The target is a CARD domain-containing protein from Amphimedon queenslandica.

Target sequence: MNYATLVDAITNNLYRVTNGLYAKGLIPMETVSHIQTANAISDIVKSGQLMSVLQKQLEASSTPEQYLTEVCHILINQQHRTLTDIATSILHQLGKSKLVNVGSHTALPSPLHDESKAPVTNRR

Starting binder: SLEERFEEIVEEFKEVLEEVEEKIDEGKISSSDLAVALFGKTFLEFIEGSEDFTEEDLEELIEIIEEYIERLEKILDN

Structure prediction before any mutation:
């Protein structure tokens, strides 16, 4: 287990993740300012604070599944394996919740009866 | 000690997360409560992967973890 590598990845990606979340309106400016300026606080504490803010924003959201999906896309967009694995796990669990409600999940279906074809607007 | 309290609260956090994960596997939990649990598990993994906490870190982490445990316990009470 590469604990130093994990902490370094979080440190470098923490600021990018925080900025990305703010640009999408997923966290308040106060959180961004705190994380960027609190240099006496370790990255683990900042990560916990960010998770707590995400939790509180999720509580306030009228569309929590959409909120989570947007957060996960920000994490995946960092193109970091650990962050992608976490985000993928969340999206997978969201899919399990939807599947329980719908009660349908097929492993593979290739839709053979696609009614519309992608139009080619031009030869280009 | 502060270190002993931290170790105790991390163990409690882990135990509560395991109970919530059991509810998730049974399909007894909402999507928002699922998210709380997954963010908590992510945070726990970062904590367990880290070393050399300062005294200030421990105080802050305990506070954050206590808030998380309270949230997770609300999920379990429902």
């Amino acid at each position: 287990m590469n604990y130093a590598t994990l902490v370094d990845a979080i440190t470098n990606n923490l600021y990018r993740v925080t900025n990305g979340l703010y640009a999408k309106g997923l966290i308040p400016m106060e959180t961004v300012s705190h994380i960027q300026t609190a240099n006496a606080i370790s990255d683990i504490v900042k990560s916990g604070q960010l998770m707590s803010v995400l939790q509180k924003q999720l509580e306030a959201s009228s569309t929590p599944e959409q909120y989570l999906t947007e957060v996960c896309h920000i994490l995946i967009n960092q193109q970091h394996r650990t962050l992608t694995d976490i985000a993928t796990s969340i999206l997978h669990q969201l899919g399990k919740s939807k599947l329980v409600n719908v009660g349908s999940h097929t492993a593979l279906p290739s839709p053979l009866h696609d009614e519309s074809k992608a139009p080619v607007t031009n030869r280009r | 000690s502060l270190e002993e309290r931290f170790e105790e609260i991390v163990e409690e956090f882990k135990e509560v997360l395991e109970e919530v994960e059991e509810k998730i596997d049974e399909g007894k939990i909402s999507s928002s409560d699922l998210a709380v649990a997954l963010f908590g598990k992510t945070f726990l993994e970062f904590i367990e992967g880290s070393e050399d906490f300062t005294e200030e870190d421990l105080e802050e982490l305990i506070e954050i973890i206590e808030e998380y445990i309270e949230r997770l316990e609300k999920i379990l009470d429902n």

Nothing here is measured in a lab: every structure and every effect of a substitution is a computer prediction.

What does G49E, in the binder's second helix, do to the starting design? Predicted affinity hardly moves. Neither glycine nor glutamate gives a reliable placement on the target, so the start remains the reference, the best design so far.

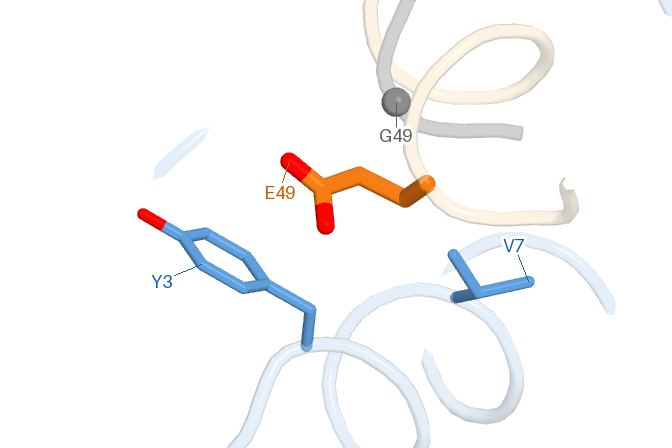
G49E near target Y3 and V7, with the old side chain gray, the new one orange and target residues blue. In every panel, a dashed line is a polar contact in that particular model; the description keeps to bonds found in a majority of the models.

How about S50P/L61Q, in a loop and the third helix? The pair is predicted to bind worse. Proline restricts the backbone and glutamine makes a greasy position polar, but without a trustworthy pose, contacts cannot say which matters.

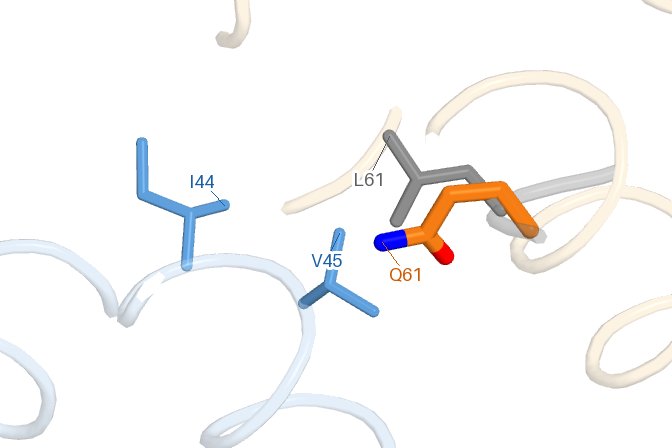
L61Q beside target I44 and V45.

What happens with A35R, early in the second helix? Predicted affinity decreases. A methyl group becomes a long, charged side chain, and the complex stays too uncertain to show why that hurts.

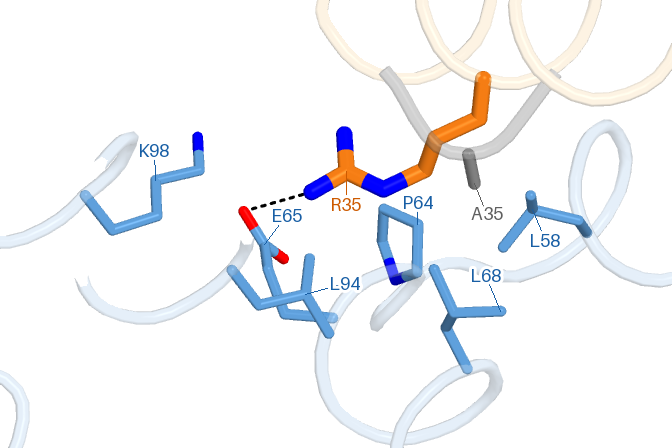
A35R among target L58, P64, E65 and L68.

And A35Q, which is polar but uncharged? This too is predicted to bind worse, again without a settled pose. Charge alone is therefore an unlikely explanation, and size may matter.

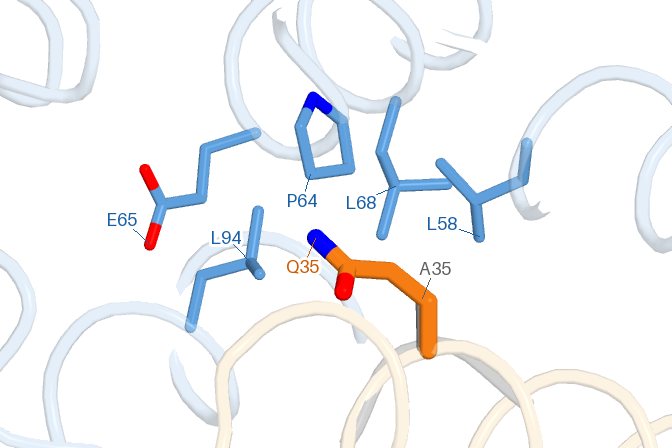
A35Q with target L58, P64, E65 and L68.

What comes of I24V/L38M, in the first and second helices? Predicted binding is about level, and the reference stands. Contacts can now be read: the flexible M38 lies against target I90 and Q93, while V24 finds no lasting partner.

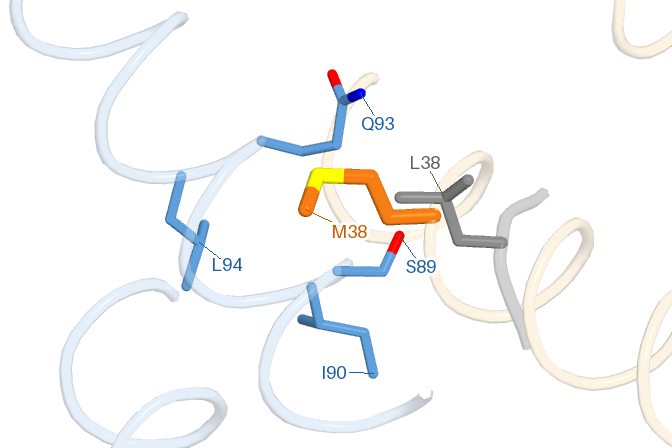
L38M next to target I90, Q93 and L94.

Where does T42L/Y68F, in the second and third helices, take the design? It is predicted to bind better and becomes the reference. Where the start had no dependable pose, L42 now nestles against target M51, L75 and I86, and F68 rests on target M51 and S52. Both substitutions remove a hydroxyl, which plausibly suits this largely nonpolar surface, though the trial cannot divide the credit.

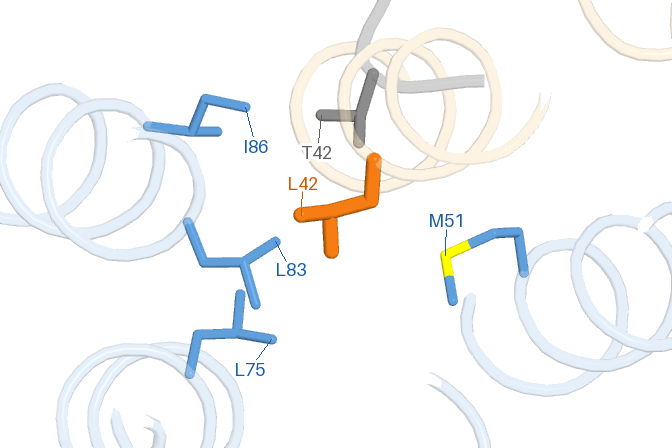
T42L facing target M51, L75, L83 and I86.

What if E45Q/E51W replaces two acidic residues? Predicted affinity is essentially unchanged, so neither is kept. E45 rests on target T82, whereas Q45 only grazes target L6 and I86. In the loop, W51 lacks even glutamate's faint touch on target Y3. The binder shifts, gaining contact with target P64 and Q93 while its L61 and F68 lose partners, perhaps an even trade.

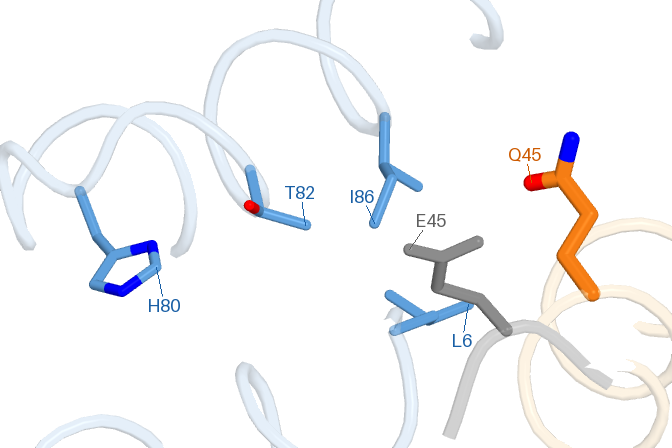
E45Q near target L6, T82 and I86.

How does E45V/D52Y, another exchange of two acids, compare? The model has it binding worse. The reference's E45 meets target T82 and its D52 brushes target Y3, but the variant has no reliable pose. Such modest contacts do not explain the loss.

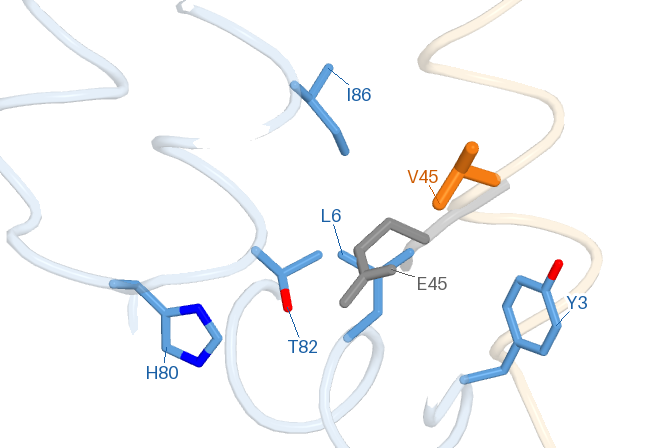
E45V with target Y3, L6, T82 and I86.

What about a nonpolar side chain at position 35, with A35L? Predicted affinity decreases, and the pose becomes uncertain. Alanine sits against target L58 and L68, which should suit leucine chemically. Since arginine and glutamine also fared worse, limited room is a reasonable inference.

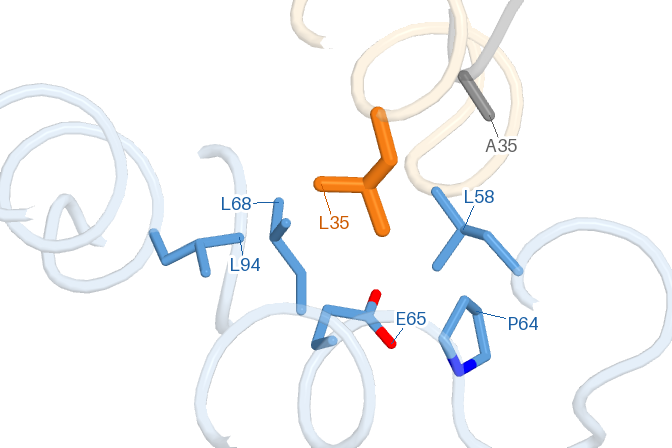
A35L among target L58, P64 and L68.

What follows from I24W/K41R, which enlarges two side chains? Predicted binding stays much the same, as does the reference. Tryptophan meets target Q93 just as isoleucine does, and R41 drops lysine's glancing contact with target I86. Binder S31 and L38 each lose a contact, and the extra bulk finds no new partner.

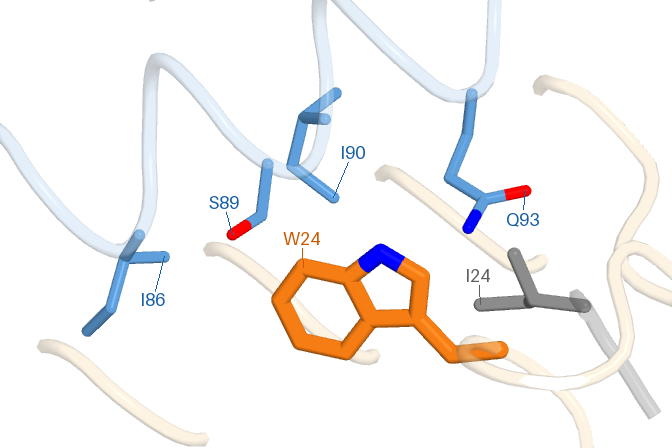
I24W beside target I90 and Q93.

How does S32H/F46Y fare? It is predicted to bind worse, with no convincing placement. In the reference, loop residue S32 skims target L58, and F46 leans on target S47. Tyrosine's hydroxyl may be awkward to bury, but the larger histidine could equally be responsible.

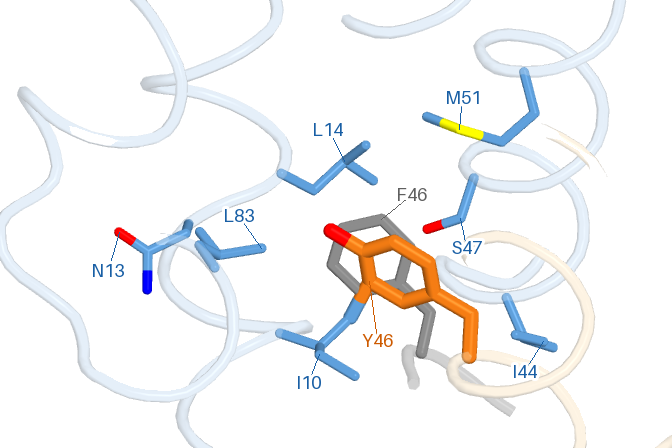
F46Y near target I10, I44, S47 and M51.

What is the effect of S50N/F68L? Predicted affinity falls, and the pose is again in doubt. S50 only brushes target I44, whereas F68 lies on target M51 and S52. Losing that broad ring is a plausible cause, although the loop substitution cannot be excluded.

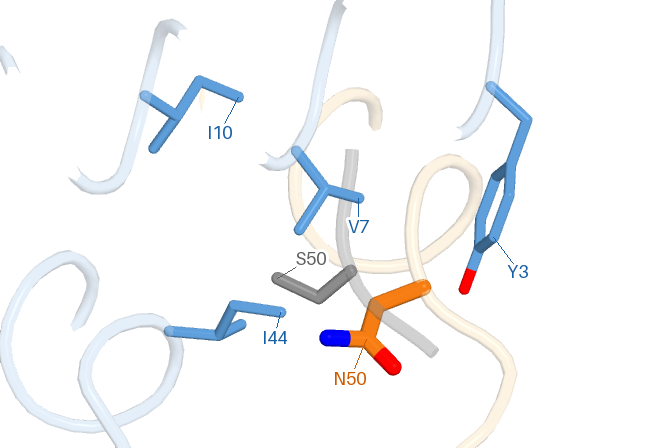
S50N with target Y3, V7, I10 and I44.

What do two new rings bring in L42F/R71Y? The prediction is roughly a tie, and the reference stays. F42 keeps leucine's partners and adds target L6, I10 and I90. In the third helix, Y71 gives up arginine's hydrogen bond to target Q55 and rests on target E59. The binder shifts, with binder A35 leaving target L58 for P64. Gains and losses may cancel, so wider contact at one position is no guarantee of improvement.

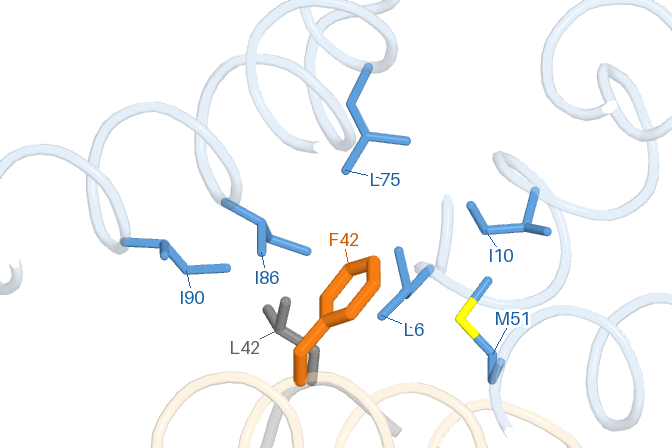
L42F with target L6, I10, M51, L75, I86 and I90, the old binder laid onto the new pose.

Does L34I/E60H make a difference? Very little to predicted affinity, and it is set aside. L34 reaches target L68, Q93 and L94, while isoleucine, branching closer to the backbone, just grazes Q93. H60 meets target V45 as glutamate does. The design seems to tolerate thinner packing at position 34.

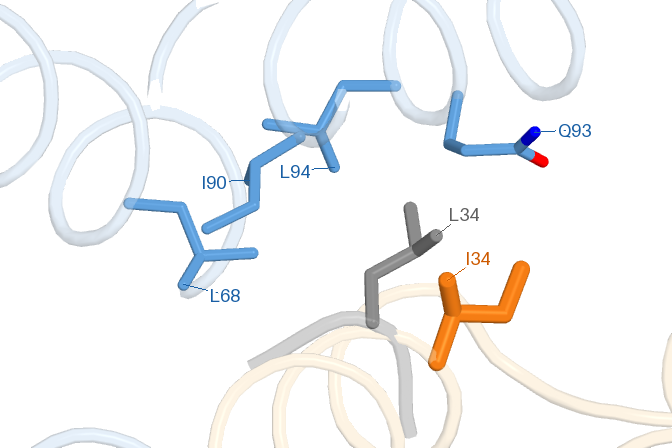
L34I near target L68, Q93 and L94.

What does proline do in A35P? Predicted affinity increases sharply, making this the reference. P35 retains alanine's contacts with target L58 and L68 and adds target P64 and E65. The binder resettles, bringing its V36 onto target L58 and its L38 onto target Q93 and L94, while its S31 loses contact. Proline is well tolerated in a helix's first turn, and its compact ring probably fills a space too shallow for arginine, glutamine or leucine.

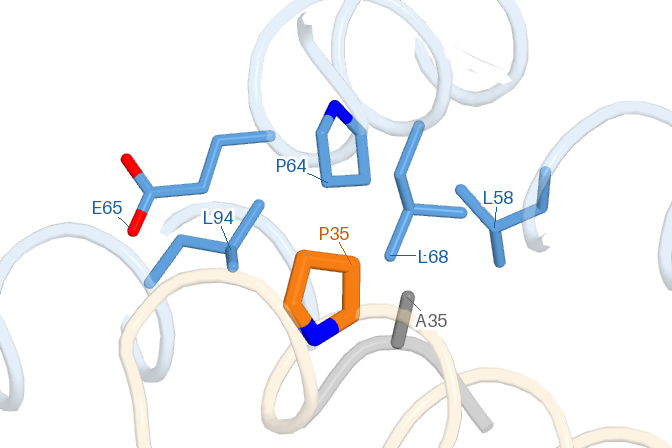
A35P among target L58, P64, E65 and L68, the old binder laid onto the new pose.

How does the third helix respond to R71T/K74R? This design is predicted to bind far worse. In the reference, R71 and K74 both form salt bridges with target E59. R74 keeps its bridge, but T71 substitutes hydrogen bonds to target Q55 and E59. Elsewhere, binder P35 leaves target L58, binder F68 leaves target M51, and binder E67 loses its hydrogen bond to target S52. The lost charge pair and looser packing may together explain the drop, though neither substitution is tested alone.

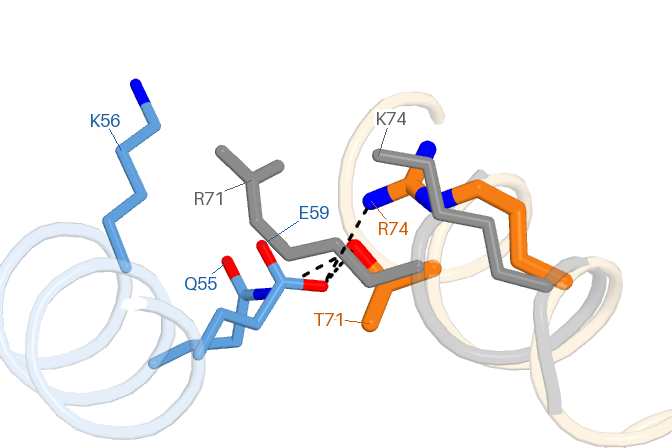
R71T/K74R facing target Q55, K56 and E59.

What happens when F39L/G49E alters two sites in the second helix? It is predicted to bind better and is carried forward. L39 keeps phenylalanine's contacts with target L54, Q55 and L58 but releases M51. Glycine hardly reaches target T5 and V7, whereas E49 packs against target L6 and hydrogen-bonds to its backbone. Binder F43 and F46 gain target G48 and T11 respectively, as a few other contacts lapse. G49E made no difference in the starting design, so it may need an established pose to help, or F39L may supply the gain.

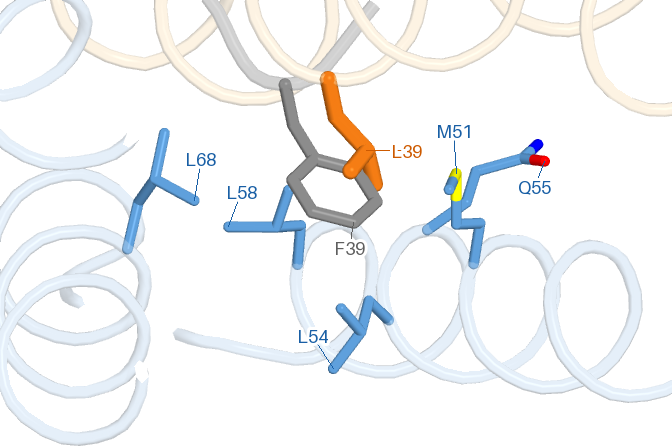
F39L beside target M51, L54, Q55 and L58.

That design, carrying A35P/F39L/T42L/G49E/Y68F, is the best overall. It is predicted to bind far better than the start, with a confidently modelled interface.

Final binder: SLEERFEEIVEEFKEVLEEVEEKIDEGKISSSDLPVALLGKLFLEFIEESEDFTEEDLEELIEIIEEFIERLEKILDN

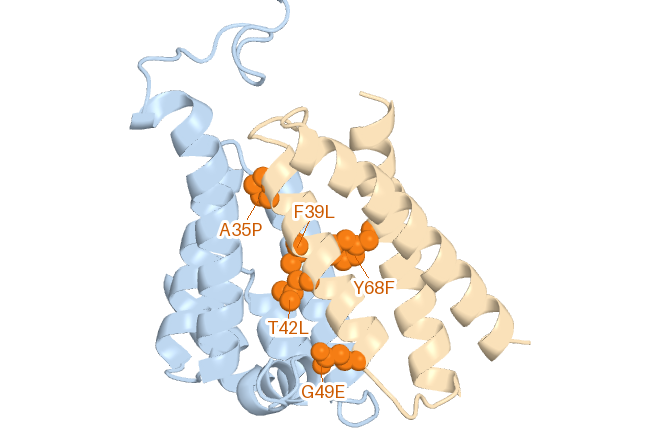
The final complex, with the target pale blue, the binder pale orange and side chains that differ from the start as orange spheres.

So what does this target want? The predictions favor a nonpolar face on the binder's second helix. The clearest preference is compact proline at 35, against target L58, P64, E65 and L68. Leucines at 34 and 38 meet target L94, L39 covers target L54 and L58, and L42 meets target L6 and I86. The rings of F43 and F46 share target M51, while E49 offers a hydrogen-bond acceptor to the backbone of target L6.

On the third helix, the predictions favor nonpolar L61, I64 and F68 along the target's stretch from V45 to Q55, with complementary charges alongside: binder E67 with target K56, and binder K74 with target E59. They argue against long or bulky side chains at 35. More tentatively, because these substitutions came in pairs, they discourage a hydroxyl on the ring at 46, losing the ring at 68, and shortening R71 to threonine.